The target is a DUF7529 family protein from Halovivax, or possibly one domain of it: MTTDRGPDDEPSADGGPDDSSPWAELLADAESIADEYRADGWTVERLRTRDVAPWRTDEEPAGDDAAGGFLTLVGDESFDEIEARVAEGTFASAEVYRRRVGDAVLAIAVELDAPTETAVVVPLYYRPEEARAALDAAGAAGELQVRVRPEGRDDWLTFVHDDPELFEPDDPR

The starting design is a 64-residue minibinder: SRVEIYYRFDKDGELVFEVEFDEDFDEEELEYYLEELEERGLDEREQGIFEAFLRRIYERVRQQ

Modelled complex:
């Protein structure tokens, strides 16, 4: 509860002209989730994401070392806040909210640590075809990684999802 | 027409709530889904989350 922001605390000049974009709606949905968890007594950090991209280890699939998921980029100050927030938790559970808009998937991974009642809300936006290699790597590994990196240095945090199928698109293949 | 679907999956991979709609989504459909949501027996937090999603979609569609 160190920060209790209204439904829209993003700078109005961010990302372009305001917006009716799927990203802006995703951020609004993420804040609604955060507000409900806060009302239920949780401490919630909603990621101030600057970029999201599908991610996998090396392009060469070398046996059982595959890993895949999403890389999210945040500002350095936001990273420090998240790192401090999660330091005492294991974040052993998560919930995933997902919908389709055109050929994109809007997803929100809610990383949960029930013992500390702490949540990290991670907006993700991806096109299934662009994420295919990352999702395949995650499926092969039996886990999907959501990585958070600061812009200004070589560091990261990882949240692990035991059911990568929650991120698969619904479309027929 | 475009169809948008909301899902929530629990940690066991079980689908909790799904809504289908298109650009003709109107107040009557909004009220239908709000009633269905209440009948699902979700806890108060989850009900609040999906209700906020439904209302946001409705407002977007009205502004097209």
């Amino acid at each position: 509860m160190t920060t209790d922001r209204g439904p829209d605390d993003e700078p109005s000049a961010d990302g372009g002209p305001d917006d009716s974009s799927p990203w802006a709606e995703l951020l609004a949905d993420a804040e609604s989730i955060a507000d409900e968890y806060r009302a239920d007594g949780w401490t919630v950090e909603r990621l101030r994401t600057r970029d999201v991209a599908p991610w996998r280890t090396d392009e060469e699939p070398a046996g059982d070392d595959a890993a895949g998921g999403f890389l999210t980029l945040v500002g350095d100050e936001s990273f420090d806040e998240i790192e401090a927030r999660v330091a005492e938790g294991t974040f052993a559970s998560a919930e995933v909210y997902r919908r389709r808009v055109g050929d994109a998937v809007l997803a929100i991974a809610v990383e949960l640590d029930a013992p500390t009642e702490t949540a990290v809300v991670v907006p993700l936006y991806y096109r299934p075809e662009e994420a295919r290699a990352a999702l395949d790597a995650a499926g092969a590994a039996g886990e999907l990684q959501v990585r958070v990196r600061p812009e200004g240095r070589d560091d990261w945090l990882t949240f692990v999802h035991d059911d990568p199928e929650l991120f698969e698109p619904d479309d027929p293949r | 027409s475009r169809v948008e679907i909301y899902y929530r999956f629990d940690k066991d991979g079980e689908l909790v709530f799904e809504v289908e709609f298109d650009e003709d989504f109107d107040e009557e459909e909004l009220e239908y889904y709000l009633e269905e949501l209440e009948e699902r027996g979700l806890d108060e937090r989850e009900q609040g989350i999906f209700e906020a999603f439904l209302r946001r979609i409705y407002e977007r569609v009205r502004q097209q």

The site on the target combines a strand, S93 to V101, with an acidic helical face running from E25 to D40. The binder's first strand pairs with the target strand through Y7 and F9, while its second helix presents R45, I49, F53, R56 and R60 to the helical face. All structures and effects on binding described here come from computation rather than experiment. Each round makes one or two swaps in the parent, the best design so far, and is judged against it.

In the first round, R8A/E39K is expected to improve binding greatly. On the binder's strand, R8 packed against target E95 and Y97 and formed a salt bridge with E95, whereas alanine keeps only the Y97 contact. Position 39, in the first helix, makes no lasting target contact either way. A small residue may let the strands settle together, though the swaps are not tested separately. Both are carried forward.

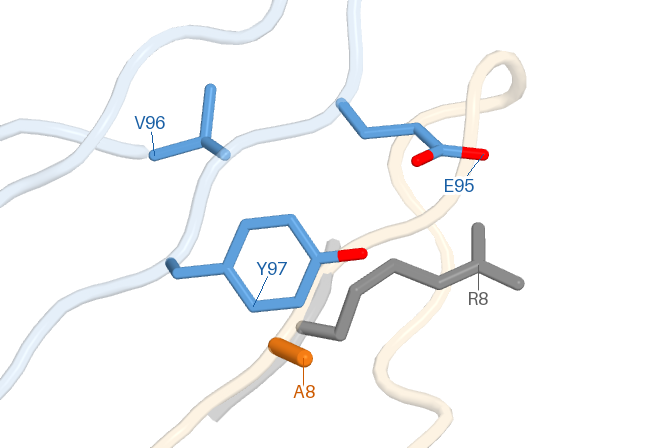
R8A beside target E95, V96 and Y97, with the old side chain gray, the new one orange and target residues blue. Dashes in these pictures mark polar contacts in a single prediction; the description keeps to bonds found in a majority of the models.

With A8W, the predicted interface is far worse than the parent's. Alanine sat against target Y97, but with tryptophan the binder cannot be placed reliably. There is probably too little room here for so large a ring system.

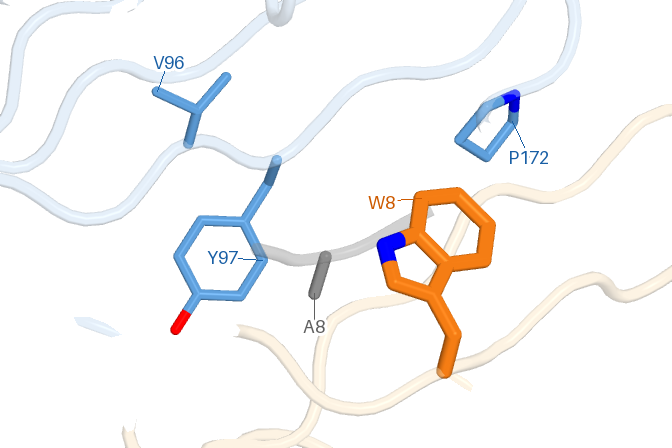
A8W laid onto the earlier design's pose, with target V96, Y97 and P172.

The Y7A/F9L mutant should bind much less avidly than the parent. Both strand positions keep their backbone hydrogen bonds, but the binder shifts. Alanine loses the tyrosine's contacts with target D171 and P172, and leucine packs only on L166, where phenylalanine also covered V96, R98 and P172. Backbone pairing alone seems insufficient.

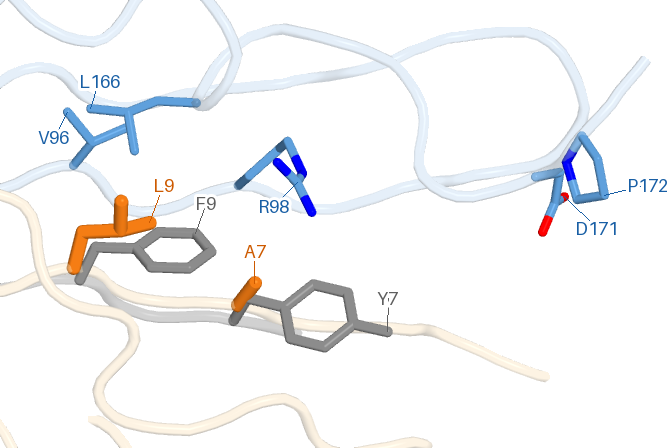
Y7A/F9L with target V96, R98, L166, D171 and P172.

Should the binder carry Y6F/Y7E, its predicted affinity holds roughly steady. Without its hydroxyl, residue 6 loses a hydrogen bond to target D29 and packs on Y97 instead of D29, R98 and R99. E7 trades D171 and P172 for a salt bridge with R98. A loss and a gain may be cancelling, and the parent stays.

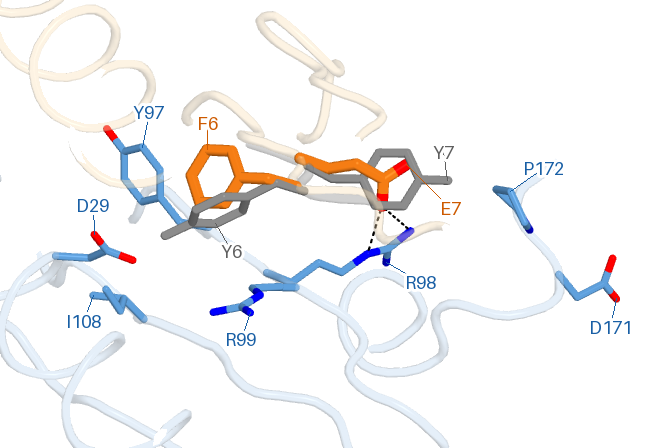
Y6F/Y7E with target D29, Y97, R98, R99 and D171.

L15Y/F53L is expected to weaken binding. Loop residue 15 still touches target P172, and helix residue 53 still meets D29, I33 and Y97. The unchanged partners do not explain the loss, although leucine may fill this space less fully than phenylalanine.

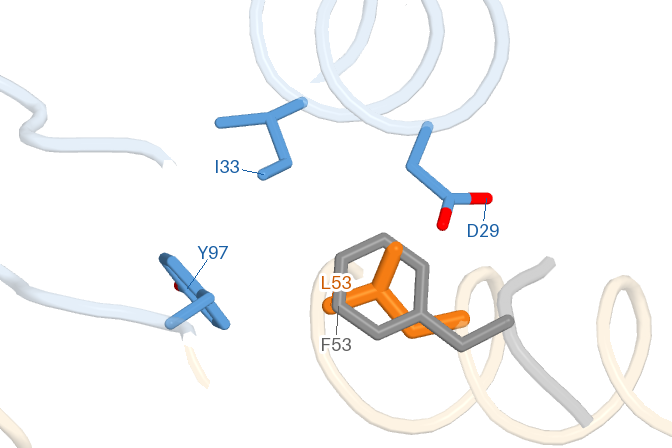
F53L with target D29, I33 and Y97.

For F53M/R56I, the modelled interface is worse than the parent's. Methionine retains the partners of F53. R56, however, made a salt bridge with target D29 and hydrogen bonds to S32 and the A28 backbone, none of which isoleucine can supply. Binder Y7 also loses D171 and P172.

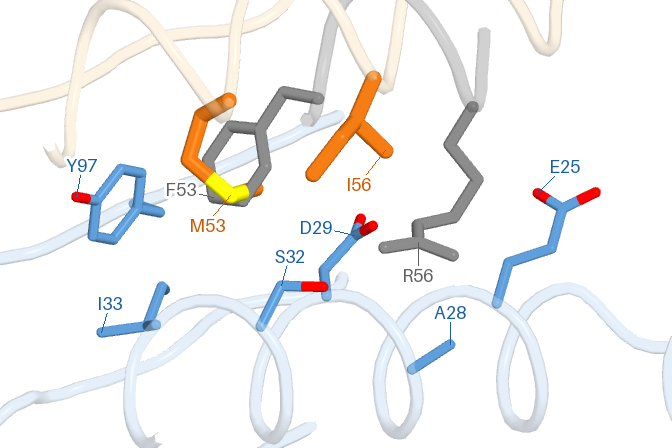
F53M/R56I with target A28, D29, S32, I33 and Y97.

The Y7P/F9K mutant is predicted to bind far less avidly. Proline has no amide hydrogen for strand pairing, and the backbone bond from position 7 to target R98 disappears. Lysine only grazes L166, abandoning the hydrophobic patch that F9 covered. The binder shifts, and A8 takes over the backbone bond to V96.

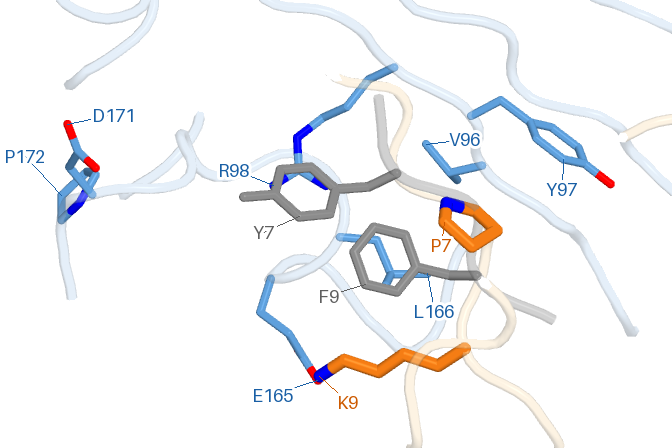
Y7P/F9K with target V96, Y97, R98 and L166.

If the binder carries A8I/F9L, its computed affinity falls sharply. Isoleucine still packs on target Y97, but L9 again keeps only L166 among its packing partners. Lost aromatic coverage is a plausible cause, as is crowding at position 8.

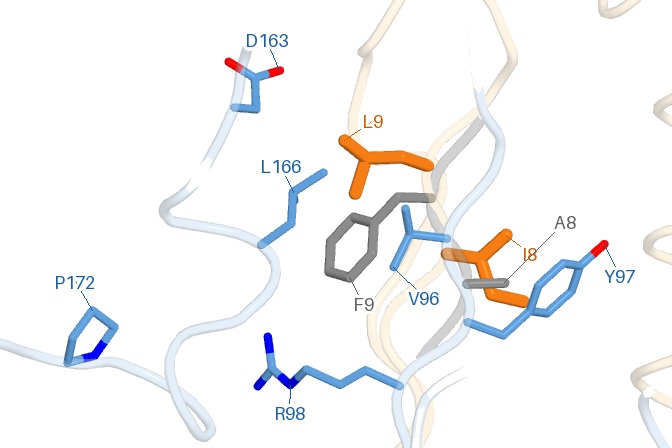
A8I/F9L with target V96, Y97, R98 and L166.

Y7E alone is expected to improve binding. Glutamate keeps the backbone bond to target R98 and forms salt bridges with R98 and R100, apparently outweighing both the lost D171 and P172 contacts and the nearby negative charge of D170. In hindsight, Y6F probably offset this benefit in the fourth round. Y7E joins the parent.

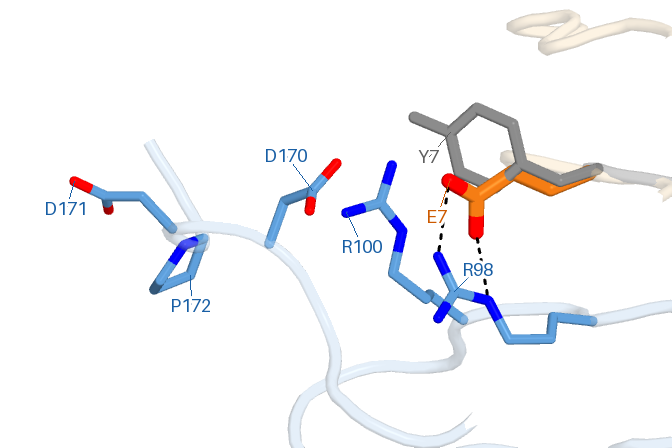
Y7E with target R98, R100, D170, D171 and P172.

The predicted interface of E4D/F50V is poorer than that of the new parent. In the loop before the binder's strand, aspartate preserves the salt bridge to target R99. On the helix, valine touches Y97 but not E95, whereas phenylalanine reached both, so reduced packing is the more visible cost.

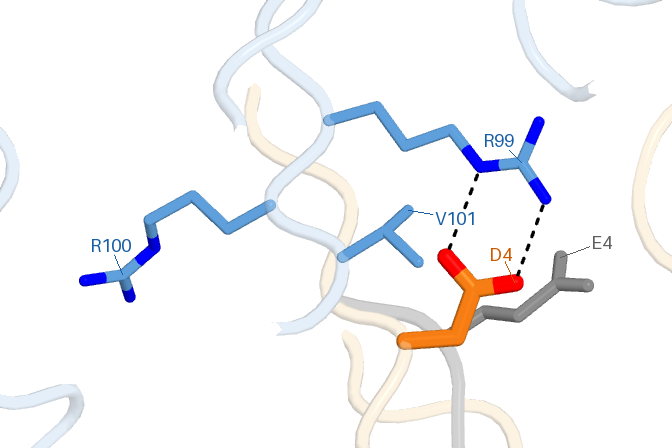
E4D with target R99, R100 and V101, the old binder laid onto the new pose.

The R56D mutant should bind far less avidly. Aspartate makes a hydrogen bond to target S32 but gives up the D29 salt bridge and the contacts with A28. This isolated swap suggests that the acidic helix needs a long, positively charged partner here.

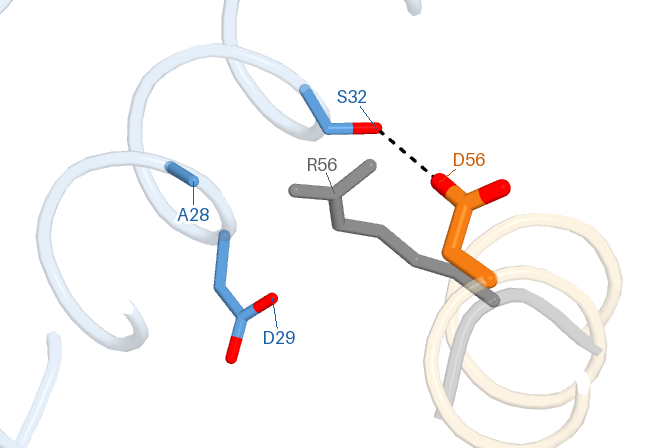
R56D with target A28, D29 and S32.

With R56K/R60I, predicted affinity drops steeply, and no dependable pose emerges. Lysine keeps the charge of R56 but has less hydrogen-bonding reach, while isoleucine cannot reproduce the salt bridges from R60 to target E25 and D29. Either swap, or both, could unseat this end of the binder's helix.

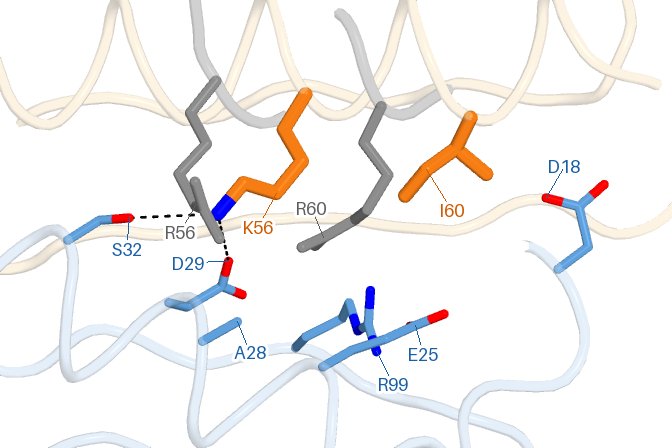
R56K/R60I with target E25, A28, D29 and S32.

F9L/K11E is expected to weaken binding greatly. Loop residue 11, previously at the fringe of the interface, gains hydrogen bonds to target S93 and the A94 backbone. Leucine, however, packs on R98 alone and loses V96 and L166. All three F9L variants fare badly, which implicates the missing ring, though each includes another swap.

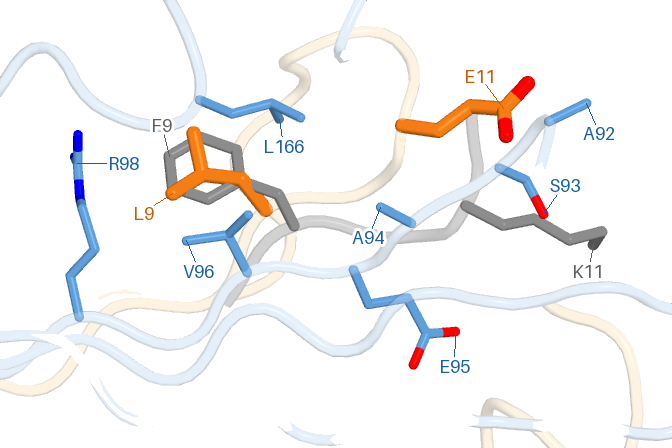
F9L/K11E with target S93, A94, V96, R98 and L166.

For R45D/I49L, the computed interface is worse than the parent's. Leucine preserves the packing of I49 on target E36 and Y37. R45 lay against Y37, D40 and W42, with a hydrogen bond to Y37 and a salt bridge to E95. Aspartate loses all of these and brings a like charge near D40, making it the likelier cause.

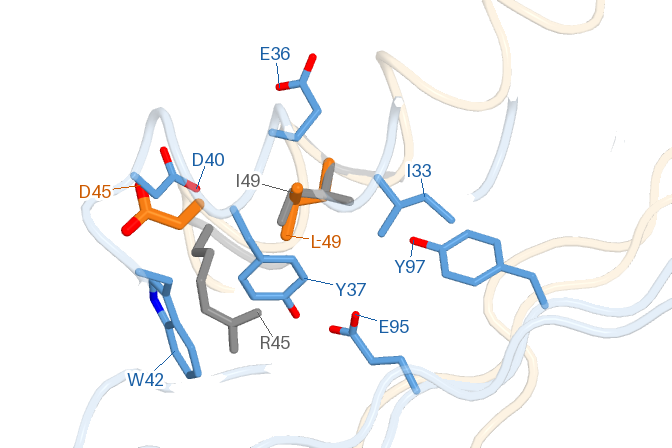
R45D/I49L with target E36, Y37, D40, W42 and E95.

The F50V/R56H mutant should bind less avidly than the parent. Valine now has no persistent target contact, and histidine offers a hydrogen bond to target D29 in place of arginine's salt bridge and its hold on A28 and S32. Both side chains appear too short for their positions.

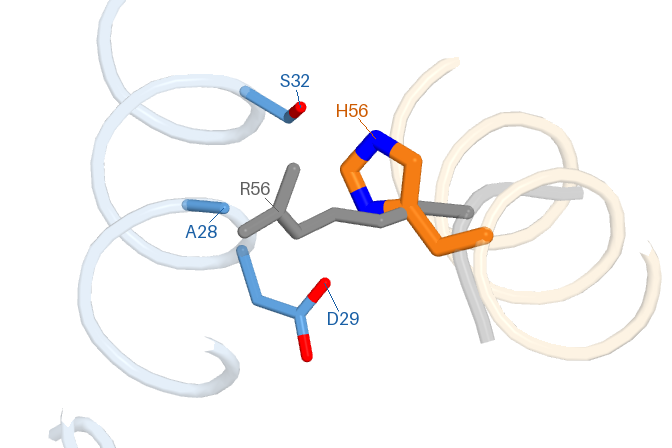
R56H with target A28, D29 and S32, the old binder laid onto the new pose.

Should the binder carry E4P/K11L, its modelled affinity falls markedly. L11 gains packing on target E95, but proline forfeits the R99 salt bridge. Nearby, binder I5 loses its backbone bond to R100 and Y6 its hydrogen bond to R99, suggesting that proline disturbs the start of the strand. R56 also loses its bond to A28.

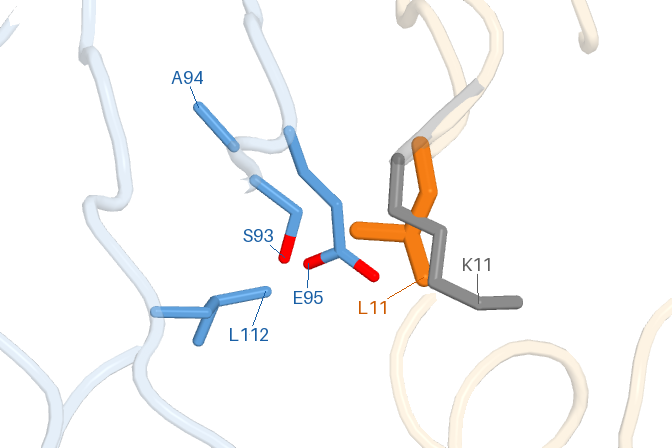
K11L with target S93, A94, E95 and L112.

I49L/F53Y is expected to leave binding about as it is. Leucine keeps target Y37 and exchanges E36 for Y97, while tyrosine keeps D29 and Y97 but loses I33. These conservative swaps seem tolerated together, but neither is adopted. The result further points to R45D as the liability in the fourteenth round.

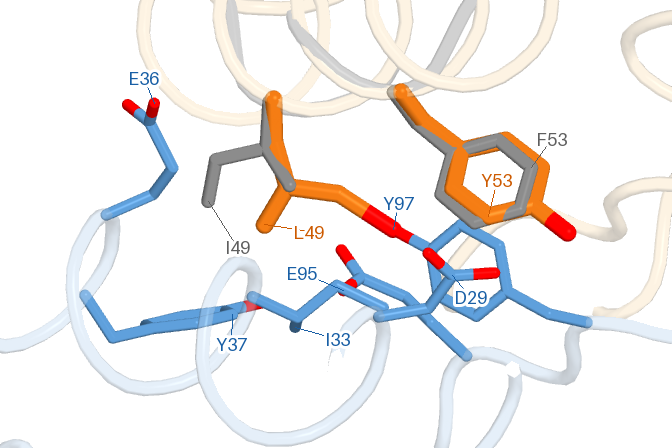
I49L/F53Y with target D29, I33, E36, Y37 and Y97.

The predicted interface of V3N/G48R is better than the parent's. Neither position was in steady contact with the target before. N3, in a loop, only brushes target R100 and V101, whereas R48 reaches from the helix to form a salt bridge with D40. That bridge is the likelier source of the gain, and both swaps are kept.

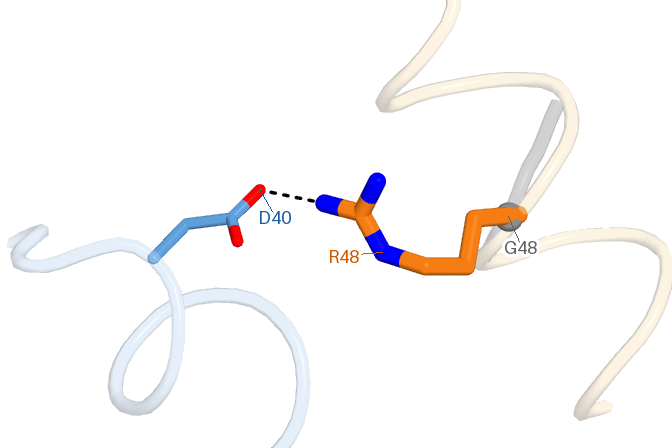
G48R with target D40.

The best design overall carries V3N/Y7E/R8A/E39K/G48R. It has a confidently modelled interface and is predicted to bind far better than the starting design: SRNEIYEAFDKDGELVFEVEFDEDFDEEELEYYLEELEKRGLDEREQRIFEAFLRRIYERVRQQ

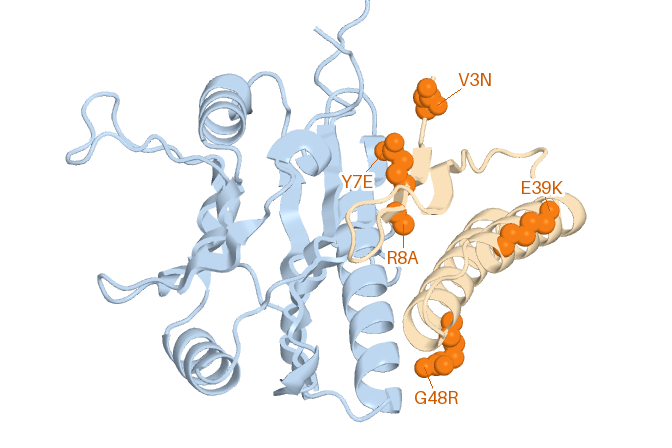
The final complex, with the target pale blue, the binder pale orange and side chains that differ from the start as orange spheres.

Against this target, the predictions favor a binder strand paired through positions 5, 7 and 9 with target R100, R98 and V96. Acidic residues at 4 and 7 suit the target's R99 and R98, and tyrosine at 6 adds a hydrogen bond. Position 8 does best as a small alanine against Y97, and position 9 as phenylalanine over V96, R98 and L166.

On the binder's helix, the favored charge is the opposite: arginines at 45 and 48 near target D40, and at 56 and 60 against D29 and E25. Between them, an aliphatic residue at 49 and aromatic rings at 50 and 53 cover I33, Y37 and Y97. Most of these preferences are inferred from paired swaps, with direct evidence only at 7, 8 and 56. The predictions argue against bulk at 8, proline in or just before the strand, smaller replacements for the phenylalanines, and acidic or shortened side chains in place of the helix arginines.